The target was perosamine synthetase from Halobacteria, and the starting design was an 83-residue minibinder with two long helices.

Target sequence: MIPVAEPWITDHELDYVTDCVERAWISPKGNYVEEFEDKFASFVGTEYAFATSSGTSALHLSLVAADIGPGDEVIVPDLTWIACGNVVEFCGADPVFVDVTAETFTLDPQAVKDAITDSTAAIMPVHLYGHPSNMEPLLDIADEHDLFVVEDAAEAHGAEYRGSPVGSIGDVGCFSFYGNKILTTGQGGMITTDDDELADLITLYRRDGMSRDRKYYHEVVGYNYRLTNMQAAVGVAQVERADEILEEKRRVAETYREKLADAPVRFQSEPDWSTPTYWMNAPVFESAEVRNAVVDALEDADVETRPLFYPLHDQPPYRGRNRTSPTTSVDLYARGMNLPSGPLLKTDEIEVVCRAVLNGINNA

Starting design: GSSSDFEEYAKLYEEAEEESQEEFEEFAEEAAEKYQEMKKNGGDKESSKEFRKELLALLREYMRRMYEIYEAFDELFEEKTKR

Folding the sequences together gives this model.
């Protein structure tokens, strides 16, 4: 079976994990969590990075640090992973699911502008499948309305908007190191920011609310969202290899686009402001019937497939609650899918996938 | 209604995160055991090569189990919200 995603683990990761095992039995020297944070801050180009237990906890802590709570609304794209809505609910706030553009699958700035009310407190741009959101108009809206901007970059390690790394553009960036992400620690997350006050609040809340100056004295009710030292050791190796991993992600994406160039299929567009990192290759077909025939052909060829994320406004926990009417997210879900996108995919495996895609199109 | 359904979702998600931490702890313990076995065999070139092969397999299995925990959670939650 050709899998959708596969982590790339080498001797480099093993060297750091072995060192971590030795330190657990002899002497704890060095702090891989702090080293991972420092290297990741450098990778994104922010002053601070704070490792968390997951991408979900990174998002949640960022909203808590921004004082998002009851009575607040947070604008979330309708096409994304459900955790983006769930963390808003965890704060006691209300997610407002807003449509995306058909071209990039990311927040539509006009739909955001139309959704703003006196209750709106934040915008959550999601860099979906590794493609940056169109940040400049979103920042303009946030400045006009005094909104907090949290970038969900969980799927977009190393992506750039007009030469700026994602996660360095909003008030905070949030990343995931879940097993199928571009960079992985098996499970983990990161918050990035340049803001000194947010950095202090994130540190406080991540440590169960424990005071920096007074052990076991808790200034607030906080969370145990910390990354372990061994997970961070894998993370250090992954960040050090990021250019190598990203080069292979680009190779896979370029190969798909080349082999499917004459087919009636499109991927996320790449406007001049976008440098994507292709966590997933997400083709959109002419109809839902064609998409279904392609999925069937891929399964017959022993190729793993994934649907796009289901529109959040129609997810059971949120159904009937949303005050906007997204339509592009619904159309993209019906006609799109994810193809195998791991960095280890060989050219002959990509050829098998593309042949099955073309067979599915022809048999529709 | 929906706030009660979401509280159940939040509980199930916390259970998945707890399970993922347990799987990490099992991986870490087994890695330490394999390291000690390698040291008991003298830490020679053959033993070190075997340890690294086993460690690679353990790390890959750990990452696969992380993926499976959250897939199983999603399936269970979807089934509960239908009711």
């Amino acid at each position: 079976m050709i899998p959708v995603a596969e982590p790339w683990i080498t001797d480099h990761e093993l060297d750091y994990v072995t060192d971590c095992v030795e330190r657990a039995w002899i002497s704890p020297k060095g702090n891989y969590v702090e080293e991972f944070e420092d290297k990741f801050a450098s990778f994104v180009g922010t002053e601070y990075a704070f490792a968390t237990s997951s991408g979900t906890s990174a998002l949640h802590l960022s909203l808590v640090a921004a004082d998002i709570g009851p009575g607040d609304e947070v604008i979330v794209p309708d096409l994304t992973w459900i955790a983006c809505g769930n963390v808003v609910e965890f704060c006691g706030a209300d997610p407002v699911f807003v449509d995306v553009t058909a071209e990039t699958f990311t927040l539509d700035p006009q739909a955001v502008k139309d959704a703003i009310t006196d209750s709106t407190a934040a915008i959550m741009p999601v860099h979906l499948y590794g493609h940056p959101s169109n940040m400049e108009p979103l920042l303009d809206i946030a400045d006009e309305h005094d909104l907090f901007v949290v970038e969900d970059a969980a799927e977009a390690h190393g992506a750039e908007y007009r030469g700026s790394p994602v996660g360095s553009i909003g008030d905070v960036g949030c990343f995931s190191f879940y097993g199928n992400k571009i960079l992985t620690t098996g499970q983990g997350g990161m918050i990035t920011t340049d803001d000194d006050e947010l950095a202090d609040l994130i540190t406080l809340y991540r440590r169960d609310g424990m005071s920096r100056d007074r052990k076991y004295y808790h200034e607030v009710v906080g969370y145990n969202y910390r990354l372990t030292n061994m997970q961070a050791a894998v993370g250090v190796a992954q960040v050090e290899r990021a250019d190598e991993i990203l080069e292979e992600k680009r190779r896979v994406a370029e190969t798909y686009r080349e082999k499917l160039a004459d087919a009636p299929v499109r991927f996320q567009s790449e406007p001049d402001w976008s440098t994507p990192t292709y966590w997933m290759n997400a083709p959109v077909f002419e109809s839902a019937e064609v998409r279904n025939a392609v999925v069937d052909a891929l399964e017959d060829a022993d190729v793993e497939t994934r649907p796009l994320f289901y529109p959040l406004h129609d997810q059971p926990p949120y159904r009937g609650r949303n005050r906007t009417s997204p339509t592009t997210s619904v159309d993209l879900y019906a006609r799109g899918m994810n193809l195998p996108s791991g960095p280890l995919l060989k050219t002959d495996e990509i050829e098998v996938v593309c042949r099955a895609v073309l067979n599915g199109i022809n048999n529709a | 209604g929906s706030s009660s359904d979401f509280e159940e979702y939040a509980k199930l998600y916390e259970e998945a995160e707890e399970e993922s931490q347990e799987e990490f702890e099992e991986f870490a313990e087994e890695a330490a055991e394999k390291y000690q076995e390698m040291k008991k065999n003298g830490g020679d070139k053959e033993s070190s090569k075997e340890f690294r092969k086993e460690l690679l397999a353990l790390l890959r299995e750990y990452m696969r189990r992380m993926y499976e925990i959250y897939e199983a959670f999603d399936e269970l939650f979807e089934e509960k919200t239908k009711r």

These structures were predicted, and every binding outcome rests on a computed assessment of the interface rather than a measurement.

On the binder's first helix, F6 and Y9 lay against target N86, and F24 against target T228, M230 and Q231. On the second, R52 formed salt bridges with target D11 and D15, while L55, L56, L59 and M63 covered a mostly nonpolar patch including target P7, I9, L14 and V17. Binder M66, Y67 and Y70 met the target loop region from Y178 to Q187. Each step edited the best design so far, called the reference.

The first step was F51→D/L56→A. Binder F51 had grazed target T18, and L56 had rested on target L14. The variant was predicted to lose much of its affinity. No reliable pose emerged, so its contacts could not be read. Placing a charge near a nonpolar patch while shortening a leucine probably weakened that region, though neither edit was tested alone.

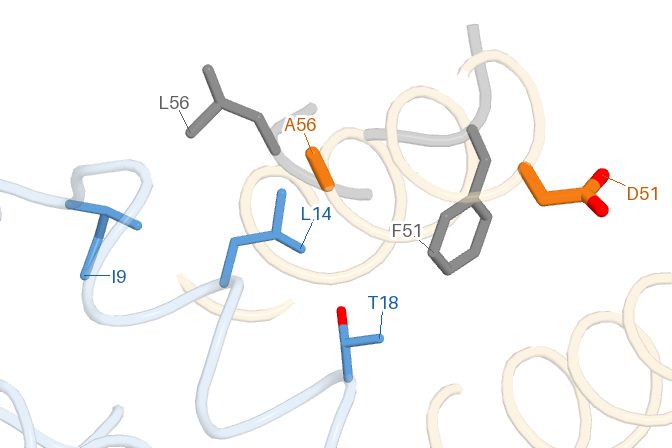
F51→D/L56→A near target I9, L14 and T18, with old side chains gray, new ones orange and target residues blue. Dashes in these pictures mark polar contacts in a single prediction; only those that persist from model to model count as bonds in the text.

Next came Q21→H/L59→I. Binder Q21 had brushed target T228, and L59 had leaned on target I9. With these swapped in, modelled binding was about the same as the reference's. H21 found no consistent partner and I59 still met I9, so little had changed. Neither edit was kept.

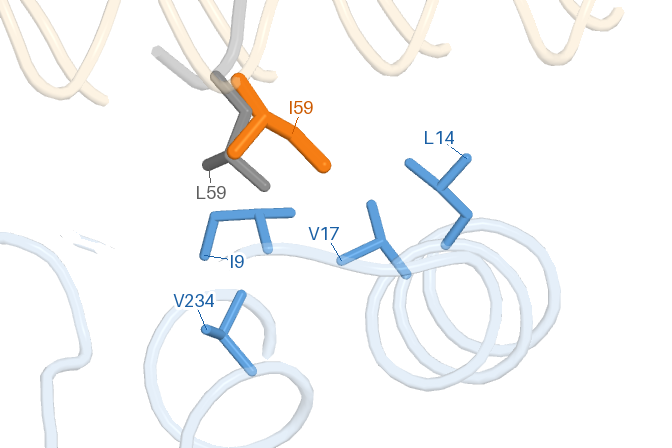
L59→I beside target I9, L14, V17 and V234.

Y70→A shortened a binder tyrosine that had lain against target Y178 and hydrogen-bonded to target Q187. The swap left a stronger predicted binder, which became the reference. A70 nestled against target Y178 and N180. Elsewhere, binder L59 reached target E13 and V17 and R60 met target I9, although Y13 lost its hydrogen bond to target T56. The small side chain probably let the helix settle more favorably against the loop.

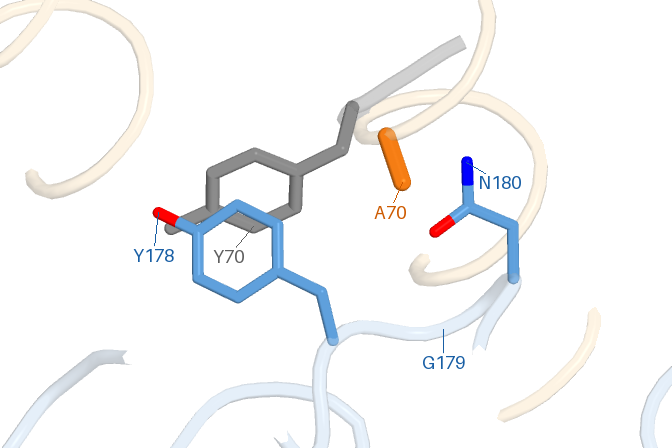
Y70→A near target Y178, G179 and N180, with the old binder laid onto the new pose.

Y67→I replaced a binder ring that touched target A5, P7, G179 and N180 and hydrogen-bonded to the A5 backbone. The variant lost predicted affinity and was dropped. I67 retained the other partners but not A5, and the recent gains at binder L59 and R60 disappeared. Isoleucine lacks tyrosine's reach and hydroxyl, which likely both helped to hold this pose.

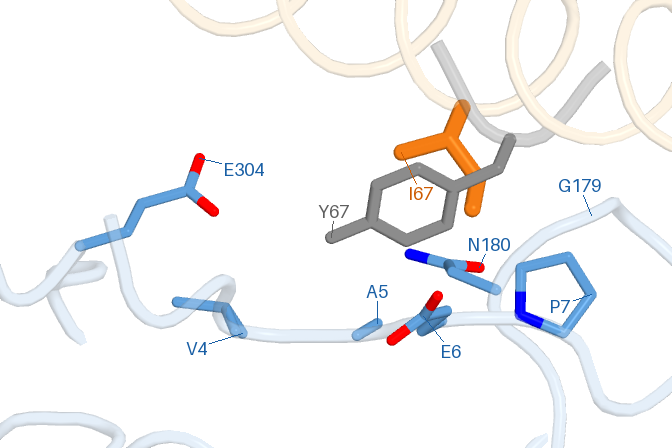
Y67→I among target V4, A5, E6, P7, G179, N180 and E304.

L59→I was then tried alone, with the binder's leucine now contacting target I9, E13 and V17. The design ended up a much weaker binder in the prediction and was set aside. I59 traded E13 for L14, and binder Y67 lost target P7. These modest shifts do not explain so large a drop. Since the edit had been tolerated alongside Q21→H, its cost apparently depended on the surrounding sequence and pose.

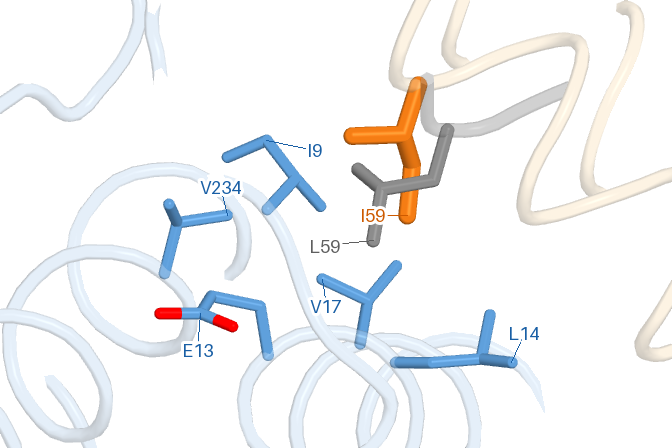
L59→I among target I9, E13, L14, V17 and V234.

F24→H/Y35→D changed two aromatics on the binder's first helix. F24 had covered target T228, M230 and Q231, and Y35 target V21, E22 and W25. Swapping in the pair weakened predicted binding, and the reference stood. H24 held only T228, while D35 held only V21 and brought its negative charge close to E22. Lost packing, charge repulsion or both could have been responsible.

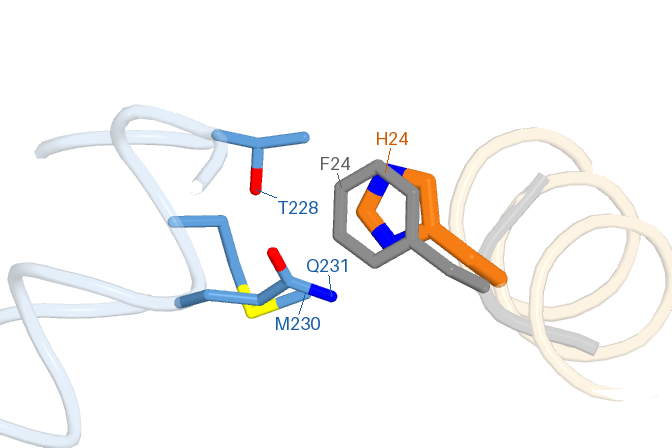
F24→H beside target T228, M230 and Q231.

The next step was L56→W/T81→A. Binder L56 had touched target L14, and T81 had met target Y310 and Q315, hydrogen-bonding to the latter. The variant gained predicted affinity and became the reference. W56 spread over target I9, T10 and L14, while A81 kept both neighbors without the hydrogen bond. Binder R83 also gained a backbone hydrogen bond to target R319. The broad indole plausibly improved coverage of the nonpolar patch, but the two edits could not be credited separately.

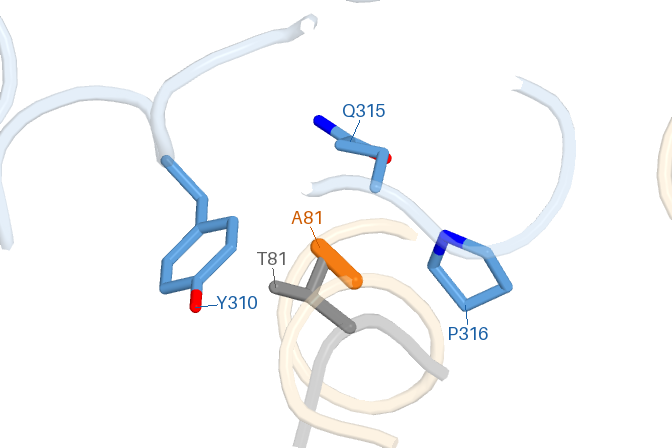
T81→A near target Y310, Q315 and P316.

M66→Y altered a binder methionine lying against target G186 and Q187. With tyrosine swapped in, predicted binding was far weaker, so M66 stayed. Y66 added contact with target Y178 and a hydrogen bond to Q187, but binder Y67 lost target G179 and A70 lost target N180. The rigid ring may have displaced its neighbors from a loop that flexible methionine could accommodate.

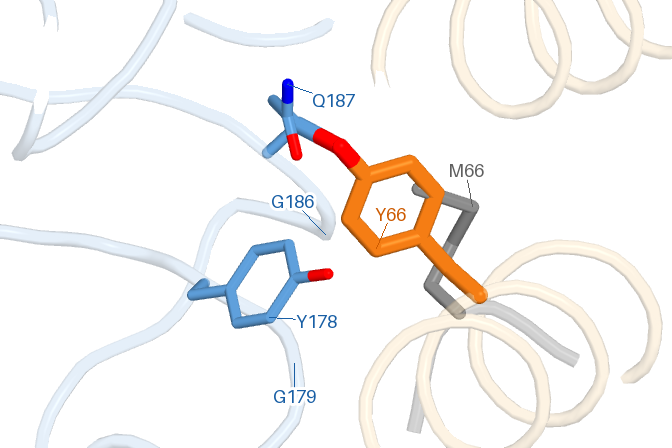
M66→Y beside target Y178, G179, G186 and Q187.

R83→Q changed the binder's terminal residue, whose backbone hydrogen-bonded to target R319. The swap left an about equally good predicted binder and was not retained. Q83 made the same bond, as might be expected of an interaction that did not use the side chain.

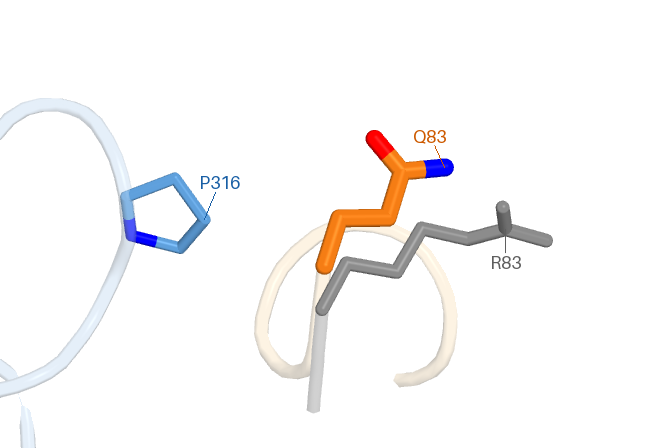
R83→Q near target P316.

D5→A trimmed a binder aspartate resting against target P316 and P317. The variant roughly kept its predicted affinity, and the reference was unchanged. A5 of the binder still touched P317. The carboxylate had formed no salt bridge, so it probably contributed little.

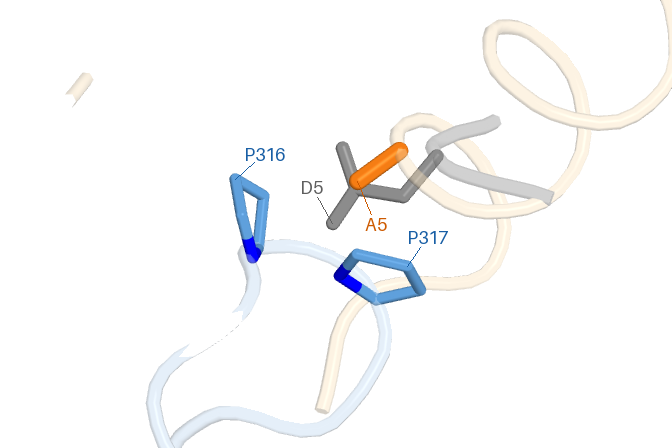
D5→A beside target P316 and P317.

In E17→F/A70→Q, binder E17 had only skimmed target Q187, whereas A70 had fitted against target Y178, G179 and N180. With both edits, the design ended up a much weaker predicted binder and was discarded. F17 met target S53 and Q187. Q70 touched Y178 and hydrogen-bonded to the N180 backbone, but binder D74 lost its hydrogen bond to N180 and its contact with target R306. Crowding at position 70 would agree with the tyrosine result, although F17 may have shared the blame.

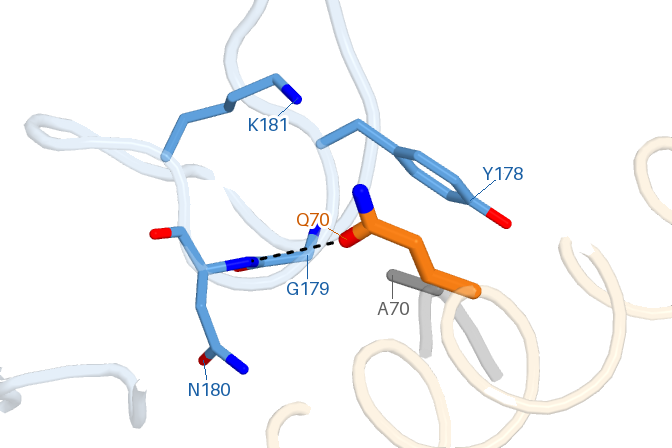
A70→Q near target Y178, G179, N180 and K181.

A70→G/R83→Q removed the binder methyl group that met target Y178, G179 and N180, and again replaced the residue bonded to target R319. Swapping these in left a weaker predicted binder, so neither was kept. G70 made only a backbone hydrogen bond to Y178, Q83 scarcely reached R319, and binder D74 again lost N180 and R306. Because R83→Q alone had been neutral, glycine was the likelier cause: it offers no side chain for packing and tends to destabilize helices.

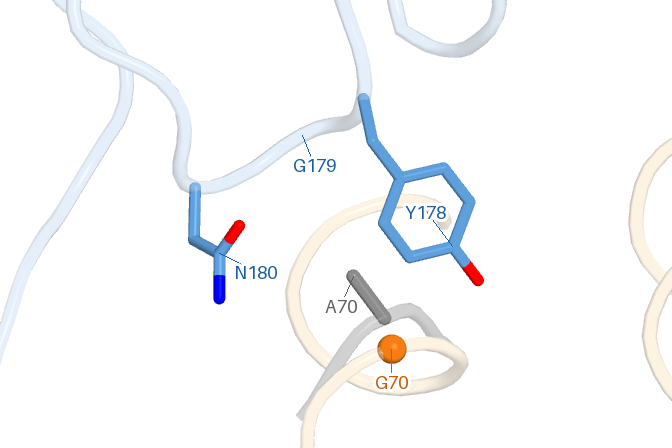
A70→G beside target Y178, G179 and N180.

Q21→N/E78→H changed two lightly engaged binder residues, Q21 near target Q187 and E78 near target P307. The variant gained predicted affinity and became the reference. N21 hydrogen-bonded to Q187, H78 lay against target P307 and Y333 and hydrogen-bonded to the tyrosine, and binder K82 reached target Y310. Either edit may have helped by turning a glancing contact into a specific one.

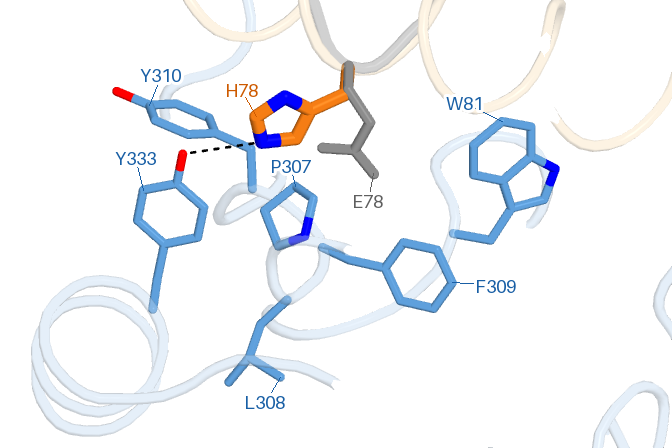
E78→H among target W81, P307, L308, F309, Y310 and Y333.

D5→F/A28→W enlarged binder D5, which touched target P317, and A28, which grazed target M230. With these swapped in, the design ended up a weaker predicted binder and was not kept. F5 covered target P316 and P317, and W28 met target C20, V21 and M230. However, binder N21 lost its hydrogen bond, F24 lost target Q231, and Y13 lost target A83. One or both rings may have nudged the first helix out of place.

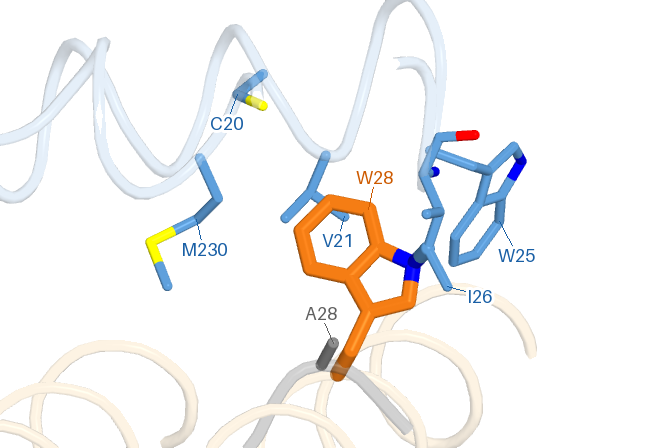
A28→W among target C20, V21, W25, I26 and M230.

The best design overall carried Q21→N/L56→W/Y70→A/E78→H/T81→A. It was predicted to bind far better than the start, with a confidently modelled interface.

Final design: GSSSDFEEYAKLYEEAEEESNEEFEEFAEEAAEKYQEMKKNGGDKESSKEFRKELWALLREYMRRMYEIAEAFDELFHEKAKR

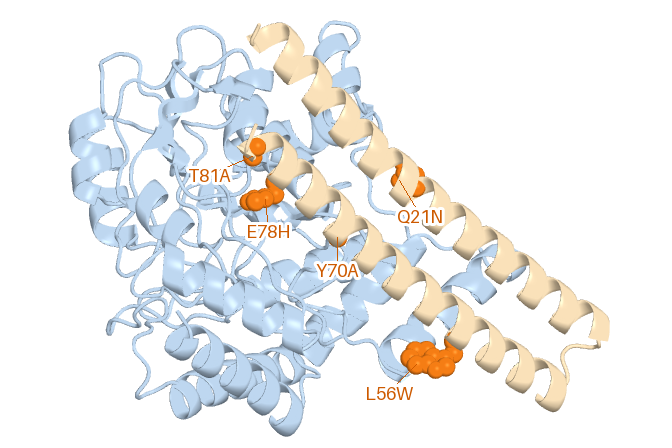
The final complex, with the target pale blue, the binder pale orange and side chains that differ from the start as orange spheres.

For this target, the predictions favored nonpolar coverage of target P7, I9, L14 and V17 by binder L55, W56, L59 and M63, with R52 pairing with target D15 nearby. Against the target's Y178 to Q187 region, they favored flexible methionine at binder position 66, tyrosine at 67 to reach the backbone around target A5, and alanine at 70. Beside these, binder E71 and D74 paired with target N180 and R306. The best design also kept aromatics at 24 and 35 and carried asparagine at 21 and histidine at 78 as hydrogen-bonding partners, though these were tested only in pairs. Binder positions 5 and 83 tolerated alanine and glutamine, respectively.

The predictions argued against tyrosine at 66, isoleucine at 67 or, in the improved pose, at 59, and probably both bulk and glycine at 70. Paired edits also cast doubt on aspartate at 35 or 51 and on large rings at 5 or 28. New contacts were often a poor trade when neighboring residues lost theirs.